The starting design is an antibody Fv modelled against a largely helical face of a DUF3349 domain-containing protein from Planctomycetota.

Target: MADDKTPEGNEVPDGAAGFPLIPPELGVHPLLLAVLHAYVFLDGSEPNIVNPAAADEAMEYLITYLQRLGGAELRRVKEDLATLAAFGKDEGWPKHAVRFLQDFLNANEIGRTP

Starting design: VH: EVKLEESGGGLVQPGGSMKLSCAASGFTFSDRWMDWVRQSPEKGLEWVAEIRDEKNNYAIHYAESVKGRFTVSRDDSKSSVYLQMNSLRAEDTGIYYCSGFPEDYWGQGTLVTVSA VL: QVVLTQSPGIMSASPGEKVTITCSASSSVFFVYWFQQKPGTSPKLWIYSTKNLASGVPARFRGSGSGTSYSLTISRMEAEDAATYYCQQEYSLPYTFGGGTKLEIK

This is the structural model for those sequences.
């Protein structure tokens, strides 16, 4: 998710999780990036930044809407996540961050066929 | 098809040295991060070291228990990763596995016994 | 470093029983990996990223948890499930494993 250090850059409070800025050249859909950033902030921030129960509820709403993905849109999201995971590995992100991107859809049961 | 094969283990006295090798086949080795993990009856599974790929400038990380005594290296032209172990101690005894990232390939392991 | 504490250390279960093995982390991790190991063999990835079954793992296995509390559950124990199970975290260096849970068949 984040590396072993707090997110670098602007005035991010201690204990807040962040997703690094992704170059536009990767062609990853900006809505996917926005959702991933929100998810990481909710899931990875310390309890003094984000209340865990409230975070769980917010993430459930995000996942509920993502479960409406199908067809071409789901294929695009799968491709974009793969591109992003490869980018993160090449950038030397922590293993857990790369695996999070690789497993995001499966871990949240998005796009599984019965 | 994918194969990781560790070798170089054996019996060694405390304070001695030993070099382990792990040969890979059946996948593209050069873009994988590689780890050494060891296992003993007393401590179970312990991560030992990581060496990353060329794009990550071959970055290396060690477990605190081995830092300064062990050196991990790789040779992409031979699809191999190595573990040089110096100043060996009884607590270094165990089966040493290599494994790959992002896919979790594990070899059969090679036994290292450090005993007077 | 993050310490993973597995509970119980050893347990027995009869065929058909529900089994739950826990893995408690000393600080938050995002997810854990579970490995199955039988005597004389290498550990095998069993459950990845907390919830996802590795290829070939029977559907009776389930992983769950978040934060500092994770579990592996077998809905109905079978003889082939007797093994030692380890959890692992890759969130922060040094990467760490739990101490293992030896699951025996009664």
């Amino acid at each position: 998710m984040a590396d072993d250090k707090t997110p670098e850059g602007n005035e991010v409070p201690d204990g807040a999780a962040g997703f690094p800025l992704i170059p536009p050249e990767l062609g990853v859909h900006p809505l996917l990036l926005a959702v991933l950033h929100a998810y990481v902030f909710l899931d990875g921030s310390e309890p003094n930044i984000v209340n865990p129960a409230a975070a769980d509820e917010a993430m459930e709403y995000l996942i509920t809407y993502l479960q409406r993905l199908g067809g071409a849109e789901l294929r695009r999201v799968k491709e974009d996540l793969a591109t992003l995971a490869a980018f993160g590995k090449d950038e030397g992100w922590p293993k857990h961050a790369v695996r999070f991107l690789q497993d995001f859809l499966n871990a949240n049961e998005i796009g599984r066929t019965p | 098809e994918v194969k990781l094969e560790e070798s170089g283990g054996g019996l060694v006295q405390p304070g001695g040295s030993m070099k382990l090798s792990c040969a890979a086949s059946g996948f593209t080795f050069s873009d994988r991060w590689m780890d050494w993990v060891r296992q003993s009856p007393e401590k179970g599974l312990e991560w030992v070291a990581e060496i990353r790929d060329e794009k990550n400038n071959y970055a290396i990380h060690y477990a605190e228990s081995v830092k300064g005594r062990f050196t991990v290296s790789r040779d992409d032209s031979k699809s191999s990763v190595y573990l040089q172990m110096n100043s060996l101690r009884a607590e270094d005894t165990g089966i040493y596995y290599c494994s790959g990232f992002p896919e979790d390939y594990w070899g059969q392991g090679t036994l290292v016994t450090v005993s007077a | 470093q993050v310490v993973l504490t597995q509970s119980p250390g050893i347990m027995s279960a009869s065929p058909g029983e529900k089994v739950t093995i826990t893995c408690s982390a000393s600080s938050s991790v995002f997810f854990v990996y579970w490995f199955q190991q039988k005597p004389g063999t290498s550990p095998k990835l069993w459950i990845y990223s907390t919830k996802n079954l590795a290829s070939g793992v029977p559907a009776r296995f389930r992983g769950s948890g978040s934060g500092t509390s994770y579990s592996l559950t077998i809905s109905r124990m079978e003889a082939e499930d007797a093994a030692t199970y380890y959890c692992q975290q890759e969130y922060s260096l040094p990467y760490t494993f739990g101490g293992g849970t030896k699951l025996e068949i009664k």

Binder residues carry H: (heavy) or L: (light) and are numbered sequentially along each chain; target residues have no prefix. All structures and binding effects here are model predictions, which experiments might contradict.

The binder surrounds two positive side chains: K95 pairs with H:D35 and H:E50, R99 pairs with H:D104 and L:E90, and H:F101 lies against both. CDR-H2 meets K89, D90 and G92, while the light chain covers H96 and D103. Each design modifies the parent, the best design so far.

## Design 1

L:Y48->T replaces a framework tyrosine resting against D103. Per the model, this probably boosts affinity. The threonine hydrogen-bonds to D103, as does L:N52 now, and L:K51 bonds to N108. A short hydroxyl side chain seems to suit this carboxylate better than a bulky ring. This becomes the parent.

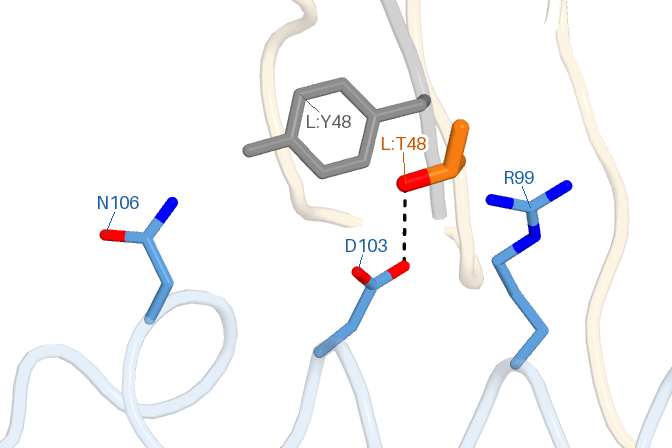
L:Y48->T near R99, D103 and N106, with the old side chain gray, the new orange and target residues blue. These views use one predicted model apiece and draw its polar contacts as dashes; the text follows the consensus of the predictions, so the two can differ.

## Design 2

H:D31->L, L:Y91->F and L:Y95->L alter residues touching K89, H96 and K95, respectively. The thing to know about this trio is that it is predicted to weaken the interaction. All three contacts persist, but L:E90 switches its salt bridge from K95 to R99. The contacts offer no clear explanation, and the parent stays.

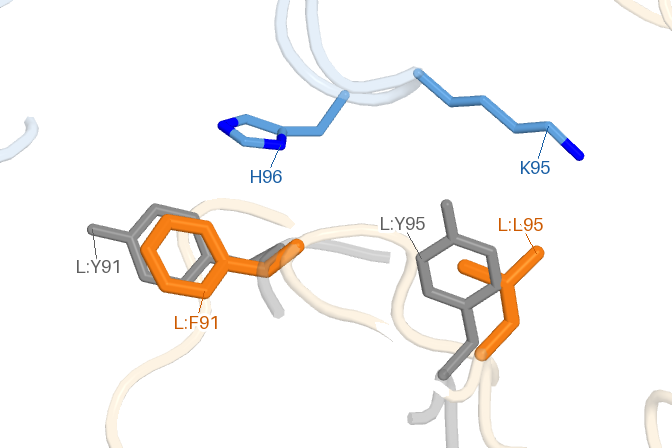
L:Y91->F and L:Y95->L beside K95 and H96.

## Design 3

L:Y91->F alone removes the hydroxyl from a ring against H96. With this change, the complex is expected to form about as readily. Phenylalanine still meets H96, suggesting that the hydroxyl matters little. The parent keeps tyrosine.

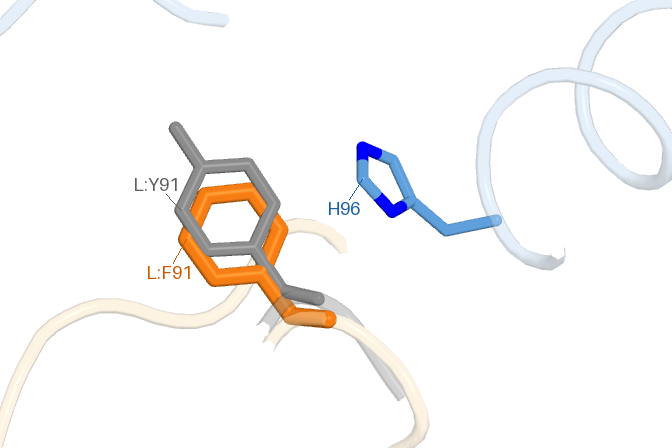
L:Y91->F beside H96.

## Design 4

L:F30->T shrinks a CDR-L1 residue spanning D43, G44, H96 and F100. Per the model, affinity probably changes little. Threonine retains only H96, so the ring's broad coverage appears dispensable. The change is not kept.

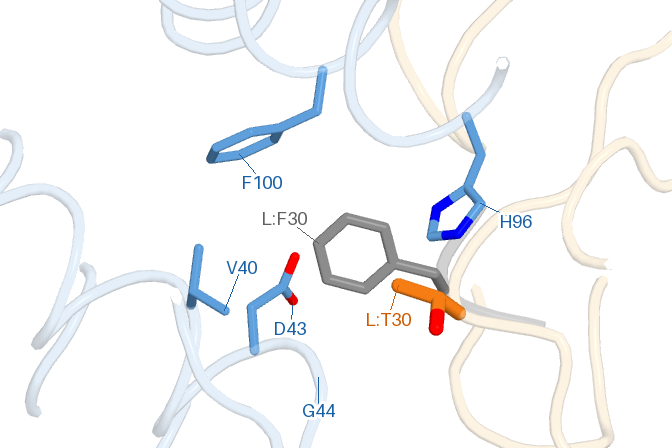
L:F30->T near D43, G44, H96 and F100.

## Design 5

H:D35->Y removes a salt bridge to K95, L:F30->R replaces that same broad ring, and L:Y33->G deletes a side chain hydrogen-bonded to R99. The thing to know is that together they strengthen the predicted interaction.

H:Y35 lies against K95, L:R30 touches G44, and L:G33 makes no lasting contact. H:E50 loses its bridge to K95, but L:E90 regains one to R99 and H:R52 bonds to the W93 backbone. Adding one ring while removing another may let the central charges settle differently, though no single change can be credited. All three carry forward.

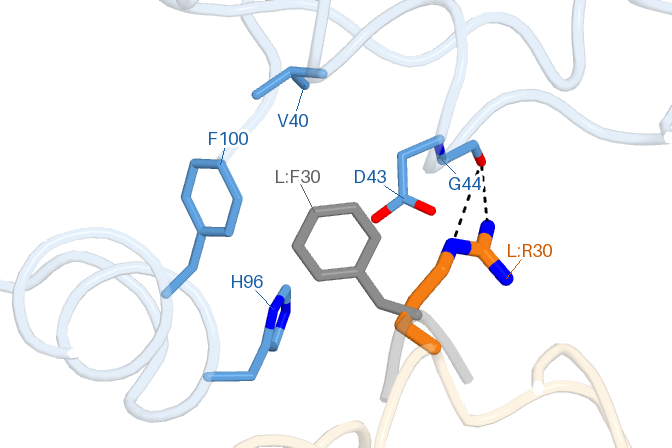
L:F30->R near D43, G44, H96 and F100.

## Design 6

H:R32->H alters a residue grazing K89, H:R52->Q one bonded to the G92 and W93 backbone, and L:S49->T one bonded to D103. With these changes, the complex is expected to form about as readily. H:Q52 loses the backbone bonds, while L:T49 keeps its bond and also reaches A107. Gains may offset losses. The parent stands.

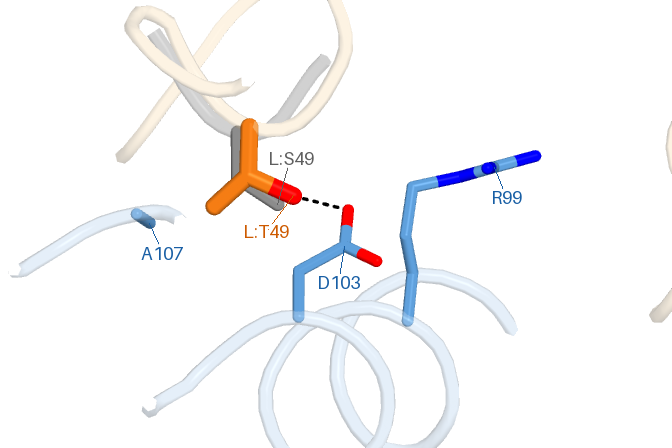
L:S49->T near R99, D103 and A107.

## Design 7

L:R30->S, L:F31->W and L:Y91->G change residues touching G44, both H96 and R99, and H96, respectively. Per the model, they probably lower affinity. Serine reaches H96 and tryptophan keeps both partners, but glycine hardly meets H96, and H:Y35 leaves K95. Looser packing around K95 and H96 may be responsible. None is kept.

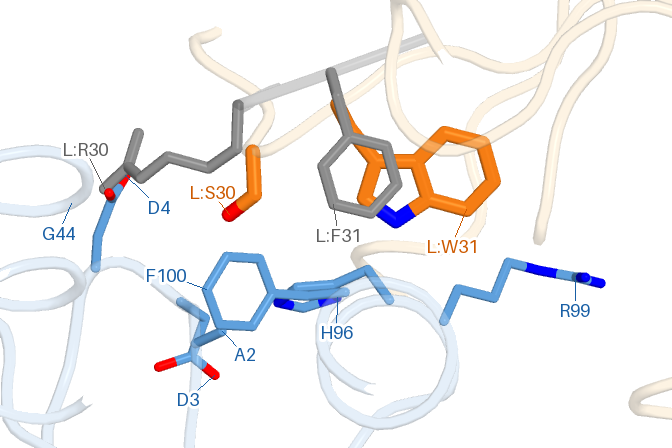
L:F31->W and L:R30->S near G44, H96 and R99.

## Design 8

L:R30->Y alters the G44 contact, L:F31->V shortens the ring against H96 and R99, and L:T48->Y replaces a hydrogen-bond partner of D103. The thing to know is that the modelled interaction weakens greatly.

L:Y30 gains a bond to D43, but L:V31 only brushes H96, and L:Y48 touches D103 without bonding. Undoing the change from design 1 plausibly contributes, as may the lost ring at L:31. The parent stays.

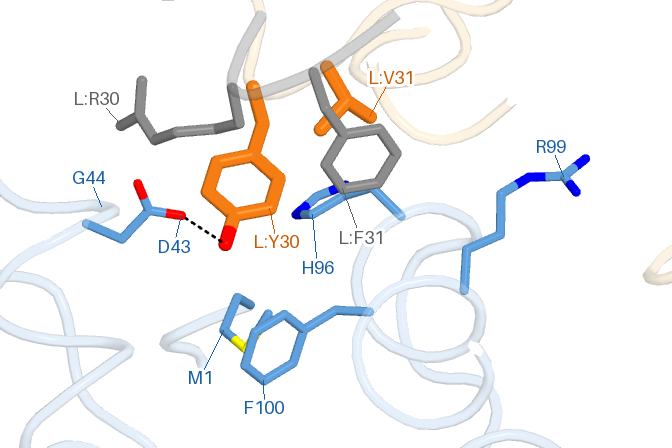
L:R30->Y and L:F31->V near D43, G44, H96 and R99.

## Design 9

H:D53->N neutralizes an acid paired with K89, while L:R30->F and L:T48->Y restore the starting residues at the G44 and D103 contacts. If the binder undergoes these changes, the complex is expected to form far less readily.

H:N53 scarcely reaches K89, and L:F30 spreads over A17, V40, G44 and H96. L:Y48 again lacks the D103 bond, making it a recurring suspect. The set is dropped.

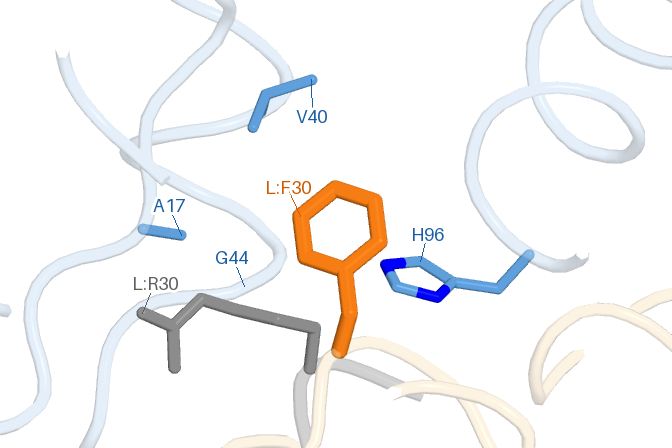
L:R30->F near A17, V40, G44 and H96, with the old binder overlaid on the new pose.

## Design 10

H:D53->L replaces the acid paired with K89, H:Y58->G removes a ring without steady target contact, and L:E90->D shortens the acid bridging K95 and R99. Per the model, affinity probably falls sharply.

Leucine rests against K89 and aspartate keeps both bridges, but H:Y35 loses K95. Glycine may loosen CDR-H2, or the shorter acid may displace K95; this design cannot separate the two. The parent stands.

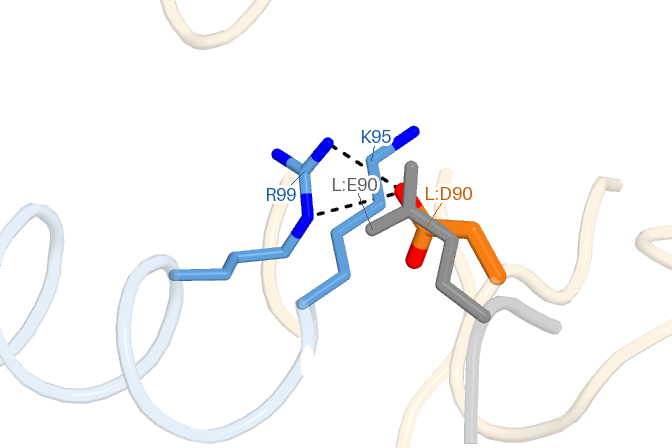
L:E90->D beside K95 and R99.

## Design 11

H:F101->R replaces the CDR-H3 ring against K95, V98 and R99. With it, L:N52->H alters a contact with D103 and A107, and L:Y91->H one with H96. The thing to know is that the predicted interaction is much weaker.

The binder cannot be placed reliably, so its new contacts are unknown. An arginine between K95 and R99 would plausibly be repelled. Nothing carries forward.

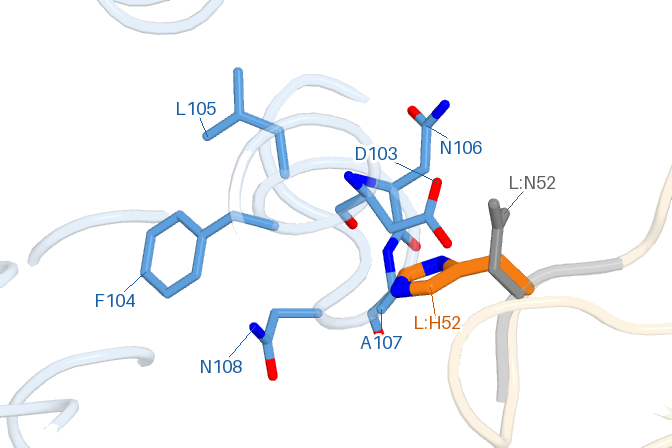
L:N52->H near D103, N106 and A107, overlaid on the parent's pose.

## Design 12

H:K55->P replaces a lysine paired with D90, H:F101->V shrinks the ring against K95, V98 and R99, and L:Y91->F revisits the H96 contact. With these changes, the complex is expected to form far less readily.

Proline touches D90 without a salt bridge, valine reaches only K95, and L:F91 keeps H96. Since L:Y91->F made little difference earlier, the heavy-chain losses are the likelier cause. The parent stays.

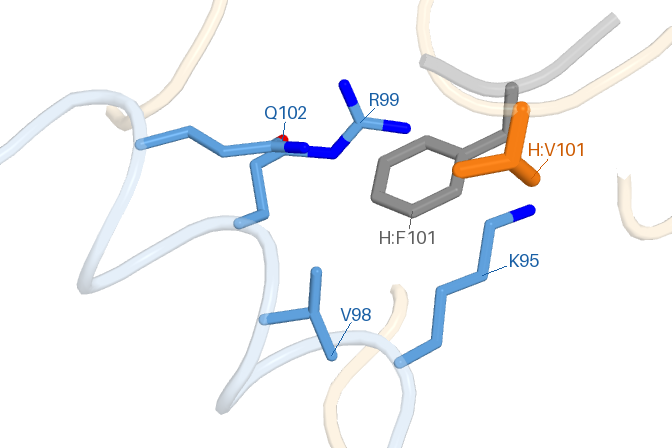
H:F101->V near K95, V98 and R99.

## Design 13

H:D53->H replaces an acid that pairs with K89 but sits near the like-charged D90. Per the model, affinity probably stays about level. Histidine lies against K89 and hydrogen-bonds to D90, perhaps repaying the lost bridge while easing repulsion. The parent keeps aspartate.

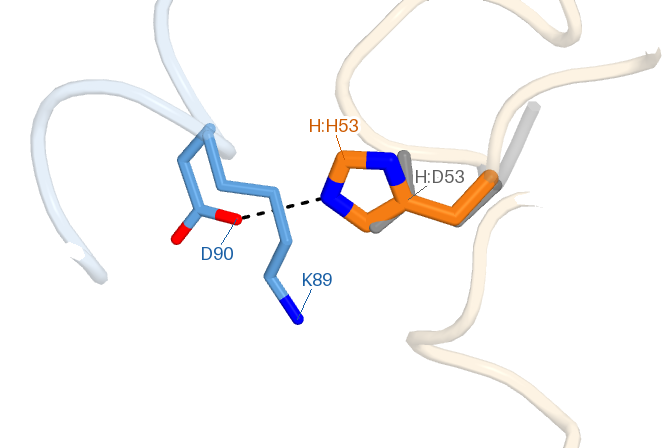
H:D53->H beside K89 and D90.

## Design 14

H:F101->R, at the K95, V98 and R99 contact, now comes with L:N52->S by D103 and A107, and L:Y91->F by H96. The thing to know is that this set greatly weakens the computed interaction. Again no reliable placement emerges. The shared arginine is a likely cause, although both designs also replace L:N52. The set is dropped.

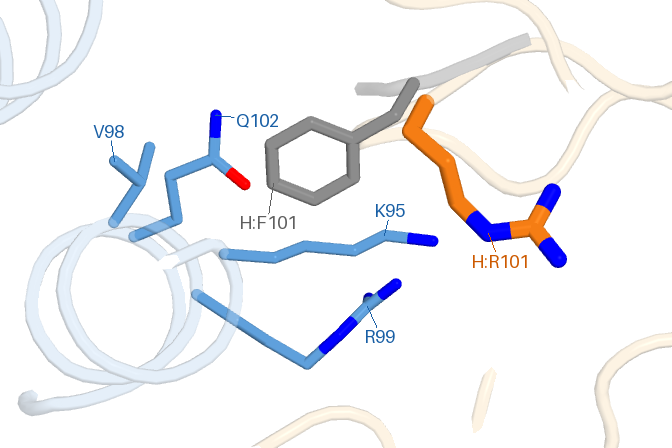
H:F101->R near K95, V98 and R99, overlaid on the parent's pose.

## Design 15

H:D31->A, H:N56->H and L:S49->R alter hydrogen-bond partners of K89, the K89 and G92 backbone, and D103, respectively. If the binder undergoes all three, the complex is expected to form far less readily. Its placement is too uncertain to give contacts, but histidine and arginine may crowd sites suited to small polar residues. The parent stands.

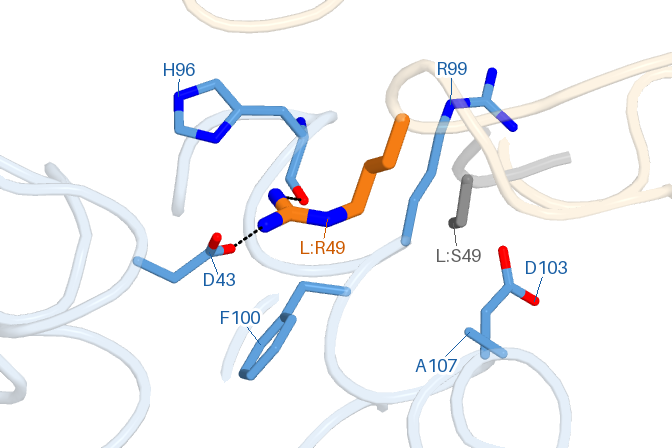
L:S49->R near R99, F100 and D103.

## Design 16

H:R32->F changes a residue grazing K89, L:G33->N adds a side chain where there is no steady contact, and L:Y91->T removes a ring against H96. Per the model, the combination probably boosts affinity.

The new residues only brush K89, R99 and H96, respectively. Elsewhere, L:R30 reaches H96, L:K51 bonds to N108 and L:N52 settles against D103. The benefit may therefore be indirect, through better seating of the light chain. All three carry forward.

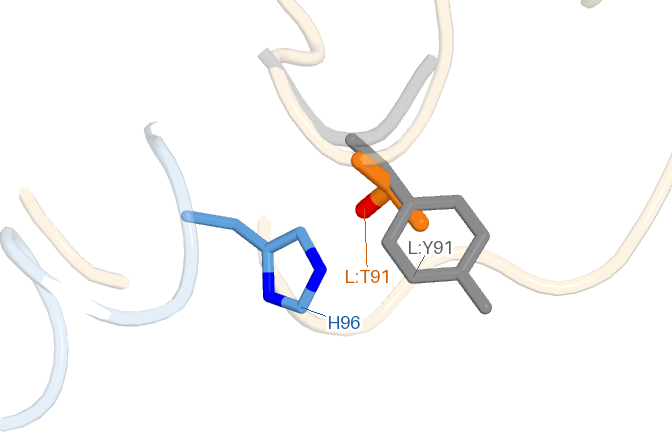
L:Y91->T beside H96.

## Design 17

H:K55->R swaps the positive residue paired with D90. The thing to know is that it leaves the predicted interaction about the same. Arginine preserves both packing and salt bridge, suggesting that either cation serves. The parent keeps lysine.

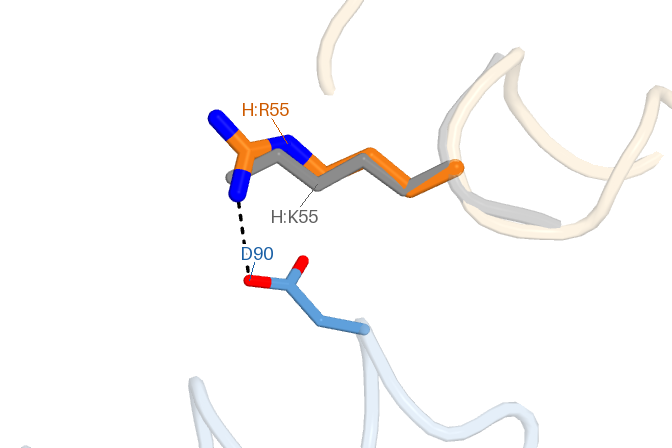
H:K55->R beside D90.

## Design 18

H:D31->S alters a residue whose backbone bonds to K89, H:F101->L the ring against K95, V98 and R99, and L:R30->S a contact with G44 and H96. With these changes, the complex is expected to form far less readily.

The binder sits differently: H:L101 meets G71 and A72, H:S31 meets G111 and R112, and L:S30 has no lasting partner. Losing the central ring may unseat it. None is kept.

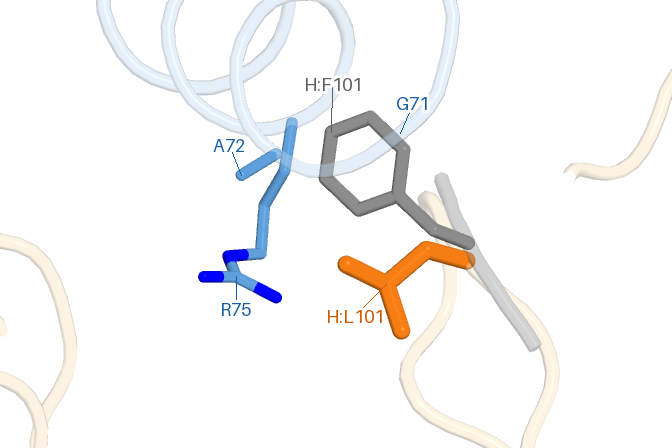
H:F101->L near G71, A72 and R75, with the old binder overlaid on the new pose.

## What the predictions favor

Design 16 is the best overall, with far better predicted binding than the start. It carries H:R32->F, H:D35->Y, L:F30->R, L:Y33->N, L:Y48->T and L:Y91->T.

Final design: VH: EVKLEESGGGLVQPGGSMKLSCAASGFTFSDFWMYWVRQSPEKGLEWVAEIRDEKNNYAIHYAESVKGRFTVSRDDSKSSVYLQMNSLRAEDTGIYYCSGFPEDYWGQGTLVTVSA VL: QVVLTQSPGIMSASPGEKVTITCSASSSVRFVNWFQQKPGTSPKLWITSTKNLASGVPARFRGSGSGTSYSLTISRMEAEDAATYYCQQETSLPYTFGGGTKLEIK

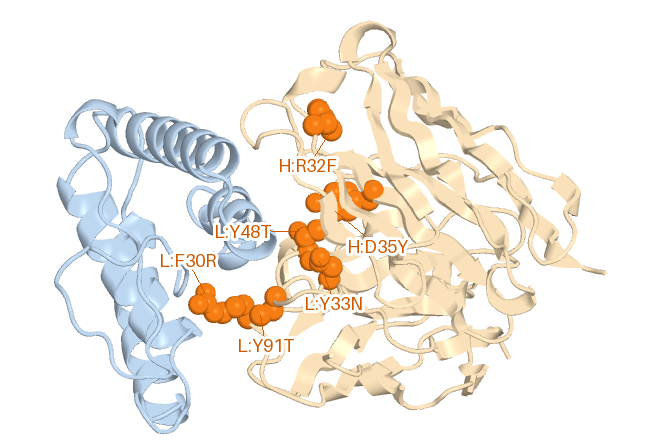
The final complex, with the target pale blue, the binder pale orange and side chains differing from the start as orange spheres.

At the center, the predictions favor surrounding K95 and R99 with both rings and acids. H:W33, H:Y35, H:F101, L:F31 and L:Y95 lie against these long side chains, while L:E90 and H:D104 pair with their charges. Around D103 they favor small hydrogen-bonding residues at L:48, L:49 and L:52, with L:T48 the only gain shown in isolation. On the other flank, the best design keeps a cation at H:55 for D90 and an asparagine at H:56 for the target backbone.

L:30, L:91 and H:53 tolerate some variety. The predictions argue against tyrosine at L:48 and against replacing H:F101 with arginine or a smaller aliphatic residue, although those H:101 changes always come with others.